The binder covers a patch of an Arthrobacter sulfurtransferase made of helices, a short strand and neighbouring loops, where aromatic side chains lie among charged ones. It is a 71-residue minibinder that reaches this surface with two helices and the loop joining them.

Target sequence: MREIIGRAGTTVLDVRSEAEFVGERFWPSGGMQPGGRAGHIPTAVHRPFGQLYDARGAFLPVEELLKAMPVPELEEEDELITYCTVGGRAATAWYVLTEILGHKQVRVYDGSWAEWGLSADAPVETGKVPASA

Starting binder: SRELWQEFLRFFVRHADRVWLKFRRHMRKQGGESRVILSHEEVRLMFRLMFRMFKAYEENGLSPEAIFFNQ

Modelled complex:
């Protein structure tokens, strides 16, 4: 996973809440993990999972999903990688990207923040993505 | 059925991490500990397996919540 940071043609999508992404909480329910660090993977793009569905849990129409999940135009060797805290929300985003929006090159970092944030040597960023990002 | 698949998706969206964690054990048996990044096909398989379990329990009159959240 670390070899992927900043690699041309690979876009890493963090689908967690803003509080998790900026580093205010380690877990989706809240709180910090002893020995862990809160934040996000460097260069990850924030695409919150909660913006993909309505109050009933139904996915939004395609037009709204395109607004919630803007991704770069992918060439044949390019890919998207989704992650969250434990993998489940990242798999939901995978479904939207592939089965609804038609992207063919999507993987899931199943280890997610529960692995990355507990690794002492993994690089971590905090705070919001700059407005021009 | 398409209706049952959509019901599963709404269920999964509301409980994504718990449902996913139940089936992560299966993926670890297939790829071991080095499989922290799942391929497109592995994720597709996970969705098929999760839906098969959901469908089997619905067809036997069992609540999906009872399947994944019974403690």
């Amino acid at each position: 996973m670390r070899e992927i940071i900043g690699r041309a043609g690979t876009t890493v999508l963090d689908v967690r809440s803003e509080a998790e992404f900026v580093g205010e909480r380690f877990w989706p329910s809240g709180g910090m993990q002893p020995g862990g660090r809160a934040g996000h993977i460097p260069t990850a793009v924030h695409r919150p999972f909660g913006q993909l569905y309505d109050a009933r849990g139904a996915f939004l129409p395609v037009e709204e999903l395109l607004k919630a999940m803007p991704v770069p135009e992918l060439e044949e060797e390019d890919e998207l990688i989704t992650y969250c805290t434990v993998g489940g929300r990242a798999a939901t985003a995978w479904y939207v990207l592939t089965e609804i929006l038609g992207h063919k090159q999507v993987r899931v970092y199943d280890g997610s923040w529960a692995e990355w944030g507990l690794s002492a040597d993994a690089p971590v960023e905090t705070g919001k993505v700059p407005a021009s990002a | 059925s398409r209706e049952l698949w959509q019901e599963f998706l709404r269920f999964f969206v509301r409980h994504a991490d718990r449902v996913w964690l139940k089936f992560r054990r299966h993926m670890r048996k297939q790829g071991g500990e080095s499989r922290v990044i799942l391929s497109h096909e592995e994720v597709r398989l996970m969705f098929r397996l999760m839906f098969r379990m959901f469908k089997a329990y619905e067809e036997n009159g069992l609540s999906p919540e009872a399947i994944f959240f019974n403690q």

All structures and changes in binding here are computed, not measured. Each step puts mutations into the baseline, the best design so far.

How does a variant with phenylalanine in place of Arg10, glutamate in place of Asp17 and leucine in place of Phe47 stack up against the baseline? It is predicted to fall behind. On the first helix, Glu17 keeps the salt bridge to target Arg89, and Phe10 keeps arginine's packing. On the second, the smaller Leu47 loses target Ala91, one possible cost.

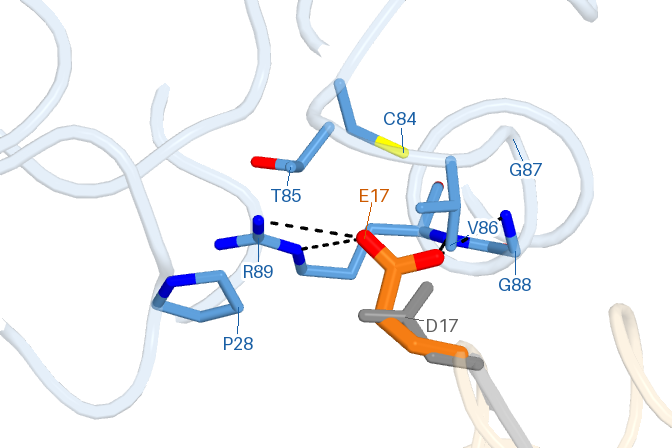
Glutamate (orange) in place of Asp17 (gray), with target residues including Val86, Gly88 and Arg89 in blue. These views use one predicted model apiece and draw its polar contacts as dashes; a bond that most other predictions lack is treated as absent in the text.

Is the binder predicted to be better with tyrosine in place of Ala16, leucine in place of Asp17 and tyrosine in place of Ile37? No, far worse. Both tyrosines add packing, but Leu17 cannot pair with target Arg89 or hydrogen-bond to the backbone of Gly88 and Arg89. That polar anchor probably outweighs the added packing.

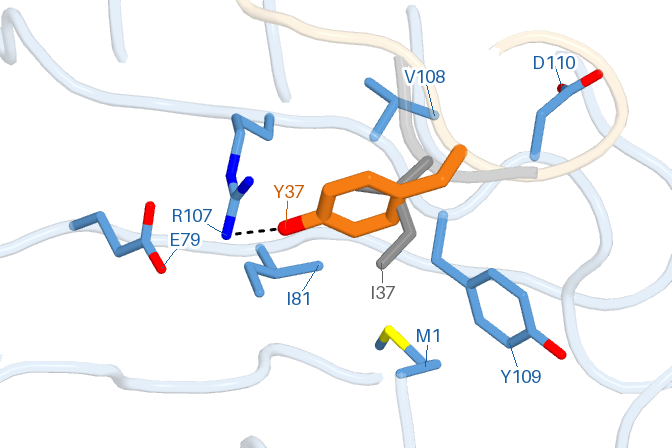
Tyrosine in place of Ile37, with target Met1, Ile81, Arg107 and Tyr109.

Do lysine in place of Arg10, glutamine in place of Arg44 and tryptophan in place of Phe47 enhance binding? No, predicted binding is about the same, so the baseline stays. Lys10 and Gln44 pack as the arginines do. Trp47 keeps an aromatic ring against target Trp94 and Tyr95 and hydrogen-bonds to the Ala91 backbone, without net benefit.

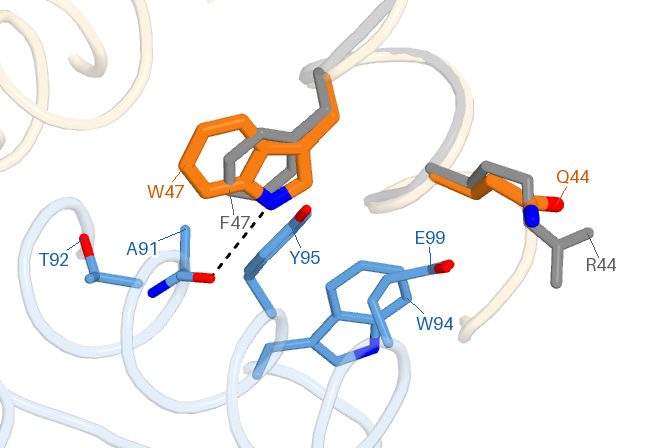
Tryptophan in place of Phe47 and glutamine in place of Arg44, with target Ala91, Trp94 and Tyr95.

Imagine tryptophan in place of Val13, phenylalanine in place of Leu21 and leucine in place of Phe47. How would affinity compare? It is predicted to be far lower. Trp13 reaches target Phe49 but leaves Phe59, Phe21 loses Val86, and Leu47 again misses Ala91. The larger rings may fit poorly where compact side chains sit well.

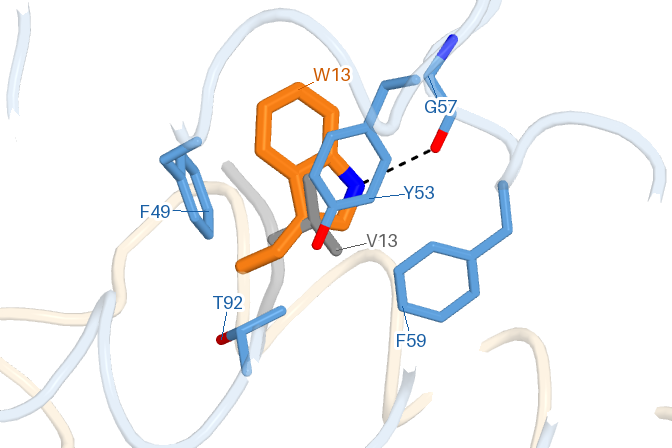
Tryptophan in place of Val13, with target Phe49, Tyr53, Gly57 and Phe59.

Where does the binder stand with arginine in place of Ser34, serine in place of Val36 and serine in place of His40? Ahead in predicted binding, so this becomes the baseline. In the loop, Arg34 gains a salt bridge to target Asp110, while Ser36 trades packing for a hydrogen bond to Glu115. Ser40, on the second helix, hydrogen-bonds to target Trp94 and the Val106 backbone. These polar partners seem to suit this edge of the site, though the credit is shared.

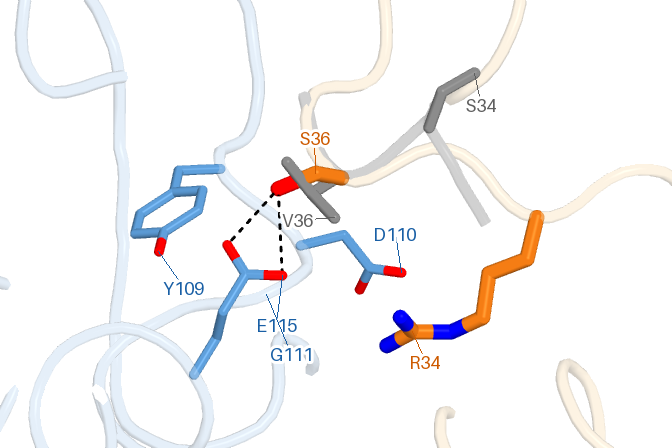
Serine in place of Val36 and arginine in place of Ser34, with target Asp110 and Glu115.

How do tyrosine in place of Leu9, glutamine in place of Leu38 and alanine in place of Val43 stack up? Far behind in the prediction, with no reliable bound arrangement. In the baseline, Leu9 touches target Phe59 and Tyr95, Leu38 touches Asp110, and Val43 touches Trp94 and Val108. Crowding at position 9 or lost packing at 43 might be responsible.

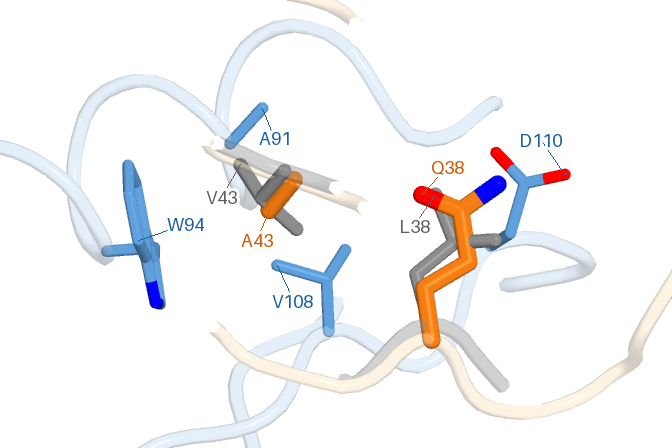
Glutamine in place of Leu38 and alanine in place of Val43, with target Trp94, Val108 and Asp110.

Is a variant with leucine in place of Arg14, lysine in place of Arg24 and arginine in place of Leu38 predicted to bind better? Yes, and all three carry forward. Leu14 packs against target Arg56 and Gly57, where arginine only grazes the like-charged Arg56. Lys24 keeps the salt bridge to target Asp110 and hydrogen-bonds to the Val86 backbone. Arg38 also pairs with Asp110, so better charge matching is a plausible reason.

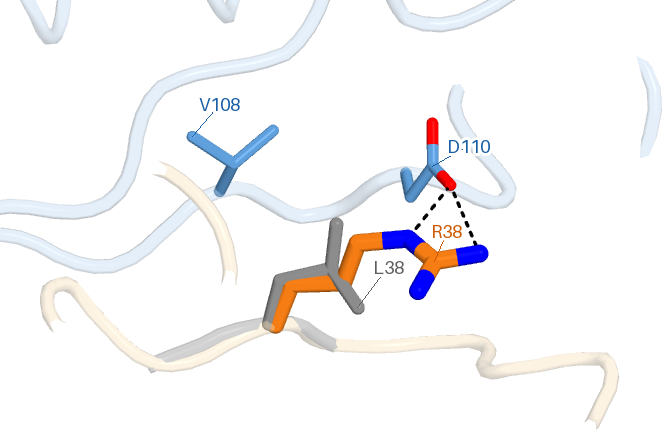
Arginine in place of Leu38, with target Val108 and Asp110.

Do lysine in place of Ala16, arginine in place of Lys24 and phenylalanine in place of Arg38 enhance binding? No, they are predicted to reduce it. Arg24 keeps lysine's contacts, but Phe38 gives up the salt bridge to target Asp110. Lys16 hydrogen-bonds to target Tyr53 yet puts a positive charge beside Arg89, which may also cost something.

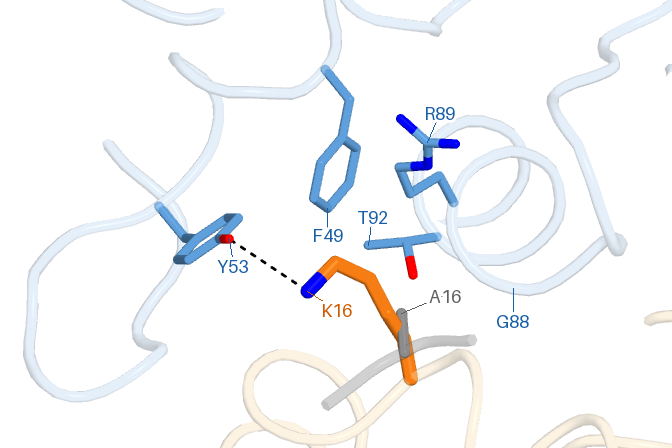
Lysine in place of Ala16, with target Phe49, Tyr53 and Arg89.

Imagine arginine in place of Glu3, tyrosine in place of His26 and glutamate in place of Ile37. How would affinity compare? Predicted affinity is roughly unchanged, and the baseline stays. Positions 3 and 26 make no lasting target contact. In the loop, Glu37 swaps packing on target Arg107 and Tyr109 for a salt bridge to Arg107, apparently an even trade.

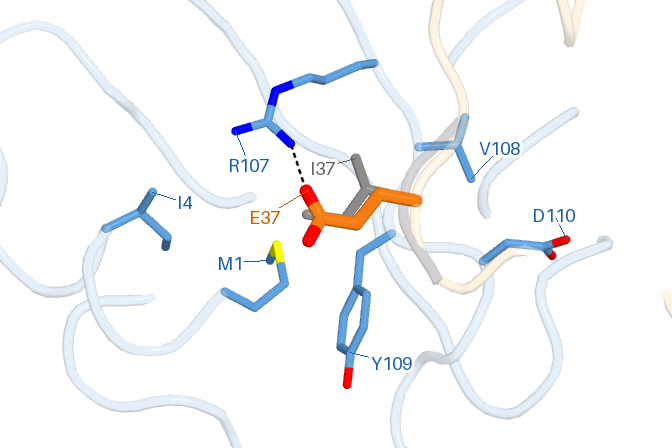
Glutamate in place of Ile37, with target Met1, Arg107 and Tyr109.

Where do glutamate in place of Ile37, glutamate in place of Leu45 and leucine in place of Glu59 leave the binder? About level in predicted binding, so none is kept. Glu37 makes the same exchange at target Arg107, and the two second-helix mutations have no stable contact with the target.

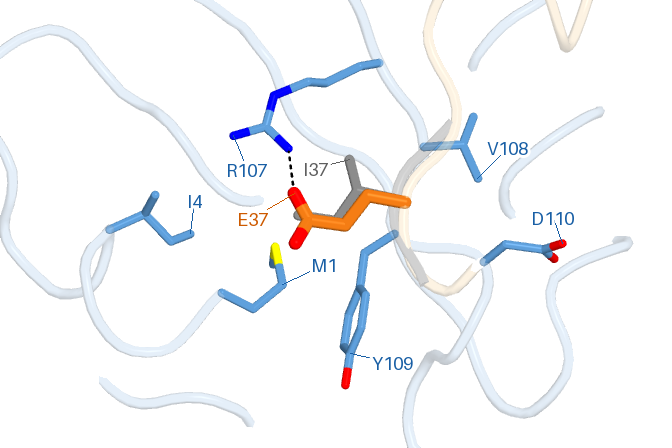
Glutamate in place of Ile37, beside target Arg107 and Tyr109.

How do leucine in place of Val13, tyrosine in place of Arg38 and methionine in place of Val43 stack up? They are predicted to trail the baseline. Leu13 and Met43 find new packing, but Leu13 leaves target Gly57, and binder Arg10 loses that loop too. Tyr38 cannot form a salt bridge with target Asp110. Either loss could matter.

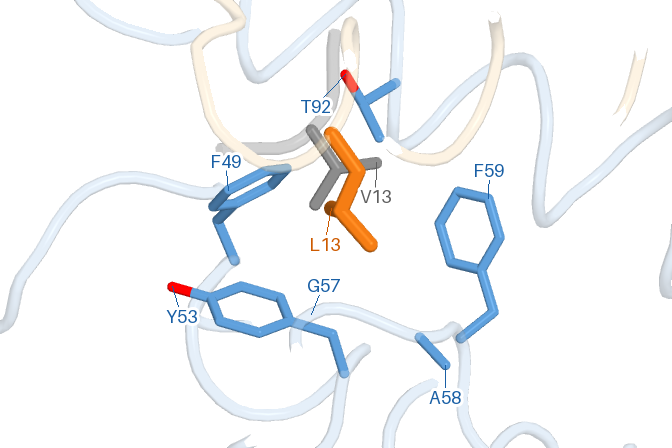
Leucine in place of Val13, with target Phe49, Tyr53, Gly57 and Phe59.

Is the binder predicted to be better with phenylalanine in place of Leu21, glutamate in place of Lys24 and lysine in place of Ser36? No, worse. Lys36 gains a salt bridge to target Glu115, but Phe21 again loses Val86. Glu24 sets a negative charge near target Asp110, probably turning attraction into repulsion.

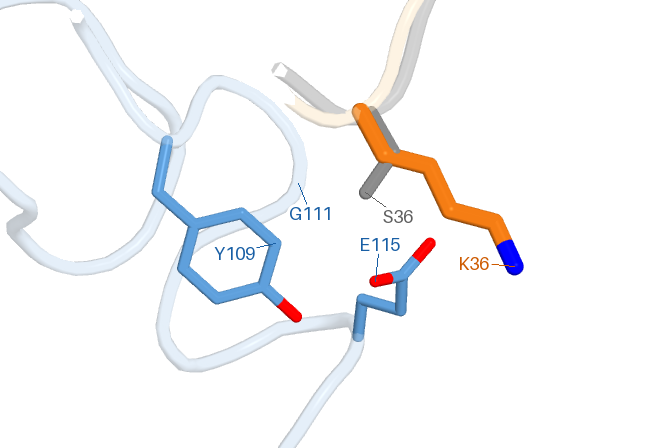
Lysine in place of Ser36, with target Tyr109, Gly111 and Glu115.

Do methionine in place of Arg10, glutamate in place of Phe12 and methionine in place of Lys24 enhance binding? No, predicted binding drops sharply. Met10 removes a like charge near target Arg56, but Met24 loses the bonds to Asp110 and Val86. Glu12 hydrogen-bonds to target Thr92, though a charge may be costly where a ring packs well.

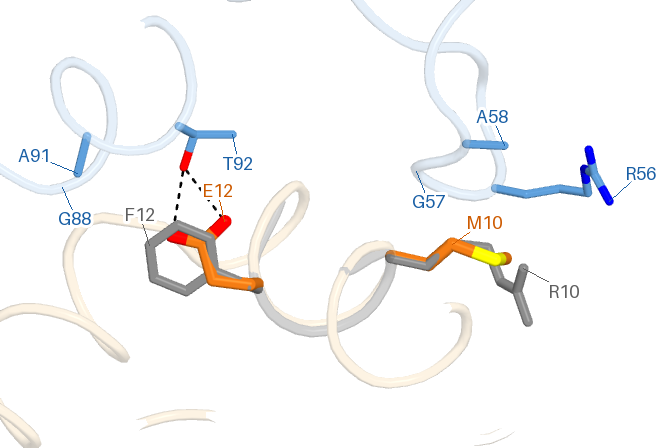
Methionine in place of Arg10 and glutamate in place of Phe12, with target Arg56, Gly57 and Thr92.

Imagine isoleucine in place of Leu9, glutamine in place of Ala16 and histidine in place of Phe47. How would affinity compare? It is predicted to be lower. Ile9 and His47 keep their partners, and Gln16 leaves target Gly88 but hydrogen-bonds to Tyr53 and Thr92. The contacts offer no clear explanation, though histidine may be too polar beside target Trp94.

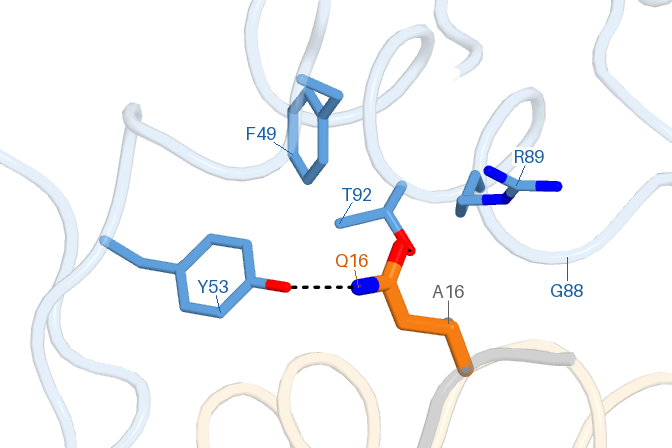
Glutamine in place of Ala16, with target Tyr53, Gly88 and Thr92.

Where does a variant with valine in place of Leu21, tyrosine in place of Lys24 and arginine in place of Phe47 stand? Far behind in the prediction, which cannot place it with confidence. The mutations shorten the side chain on target Val86, remove a charge partner of Asp110 and bring a charge to the nonpolar patch at Ala91 and Trp94. Any could contribute.

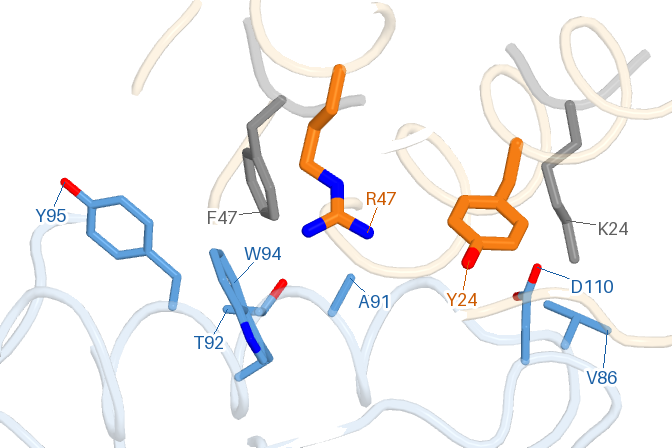
Arginine in place of Phe47 and tyrosine in place of Lys24, laid onto the baseline's pose, with target Val86, Trp94 and Asp110.

How do phenylalanine in place of Lys24, valine in place of Ile37 and leucine in place of Val43 stack up? Predicted binding falls far behind. Val37 loses target Met1 and Leu43 adds Ala91, but Phe24 has no lasting target contact. Losing lysine's bonds to Asp110 and Val86 is the likeliest cause.

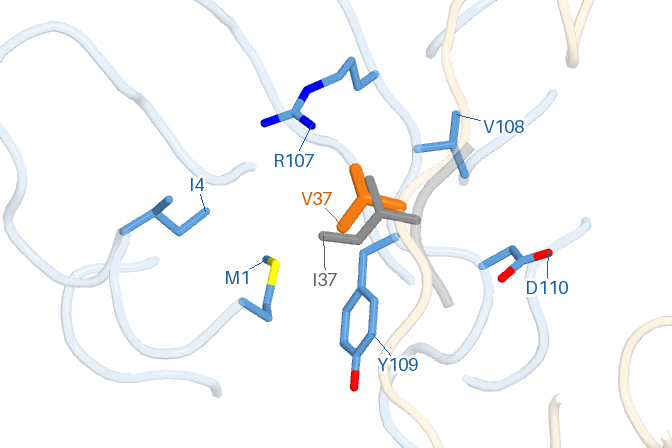
Valine in place of Ile37, with target Met1, Arg107 and Tyr109.

Is the binder predicted to be better with tyrosine in place of Lys24, leucine in place of Ile37 and aspartate in place of Arg44? No, far worse, and no dependable complex emerges. In the baseline, Lys24 pairs with target Asp110 and Arg44 with Glu99. Both positive charges go, and Asp44 might repel Glu99.

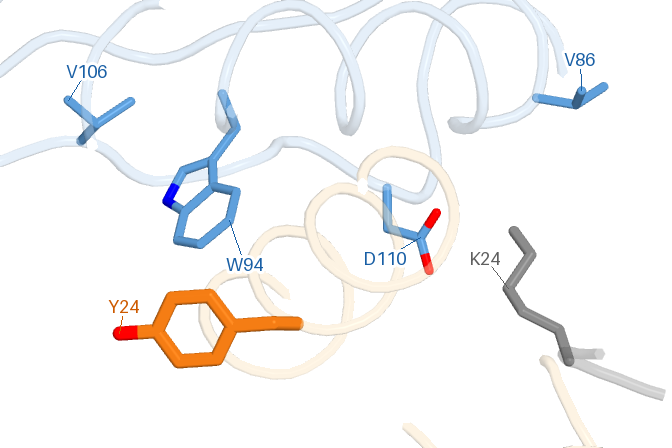
Tyrosine in place of Lys24, laid onto the baseline's pose, with target Val86 and Asp110.

Do glutamate in place of Ile37, phenylalanine in place of Ala56 and leucine in place of Phe69 enhance binding? Yes, predicted binding improves, and this becomes the baseline. Glu37 pairs with target Arg107, as it does in the steps that come out level. Positions 56 and 69 make no lasting target contact, so the contacts leave this gain unexplained.

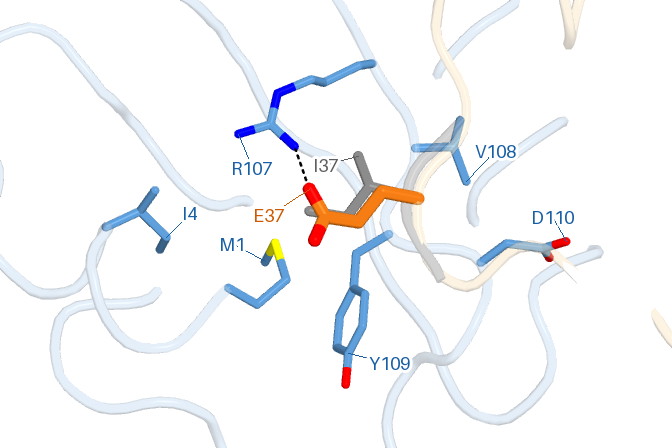
Glutamate in place of Ile37, near target Met1, Arg107 and Tyr109.

Imagine glutamine in place of Val13, tryptophan in place of Leu14 and isoleucine in place of Asp17. How would affinity compare? It is predicted to be far lower. Gln13 loses target Gly57 and Phe59, and Trp14 loses Arg56. Ile17 packs on target Pro28 and Arg89 but cannot make aspartate's polar bonds, so the first helix probably loses much of its grip.

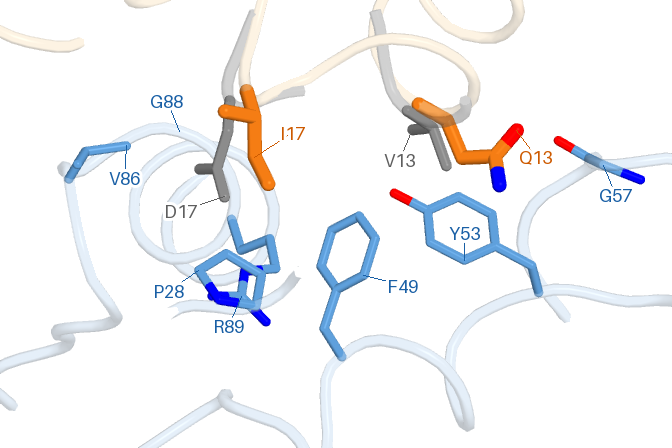
Isoleucine in place of Asp17 and glutamine in place of Val13, with target Tyr53, Gly57 and Arg89.

The best design overall carries Leu14, Lys24, Arg34, Ser36, Glu37, Arg38, Ser40, Phe56 and Leu69. It is predicted to bind far better than the start, with a confidently modelled interface in which Arg34 now pairs with target Glu115.

Final binder: SRELWQEFLRFFVLHADRVWLKFKRHMRKQGGERRSERSSEEVRLMFRLMFRMFKFYEENGLSPEAIFLNQ

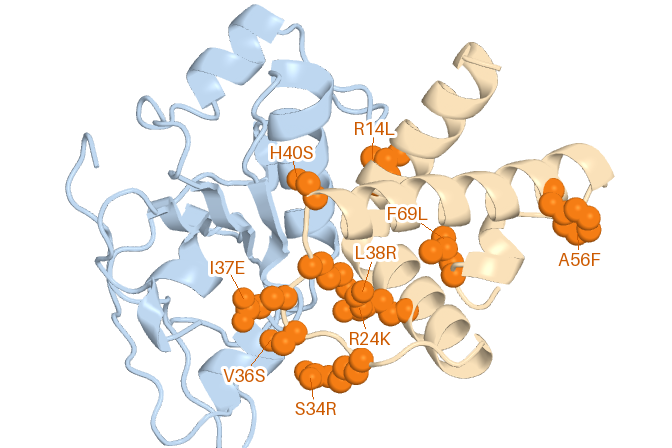
The final complex, with the target pale blue, the binder pale orange and side chains that differ from the start as orange spheres.

The predictions favor matched charges around a nonpolar core, although mutations come in groups and single effects remain inferences. On the binder, they favor aspartate at 17 for target Arg89 and the nearby backbone, and positive side chains at 24, 34, 38 and 44 for target Asp110, Glu115 and Glu99. Small polar serines suit 36 and 40, while 37 accepts isoleucine or glutamate. Backbone hydrogen bonds from 36 and 38 hold the loop against the target.

For packing, they favor compact side chains at binder positions 13, 16 and 43, leucine at 9, 14 and 21, and a large aromatic ring at 47 against target Ala91, Trp94 and Tyr95. Binder Trp5 and Trp20 also carry the interface but are never varied. The changes to avoid are removing the charge at 17 or 24, enlarging the compact positions, and putting charges at 12 or 47.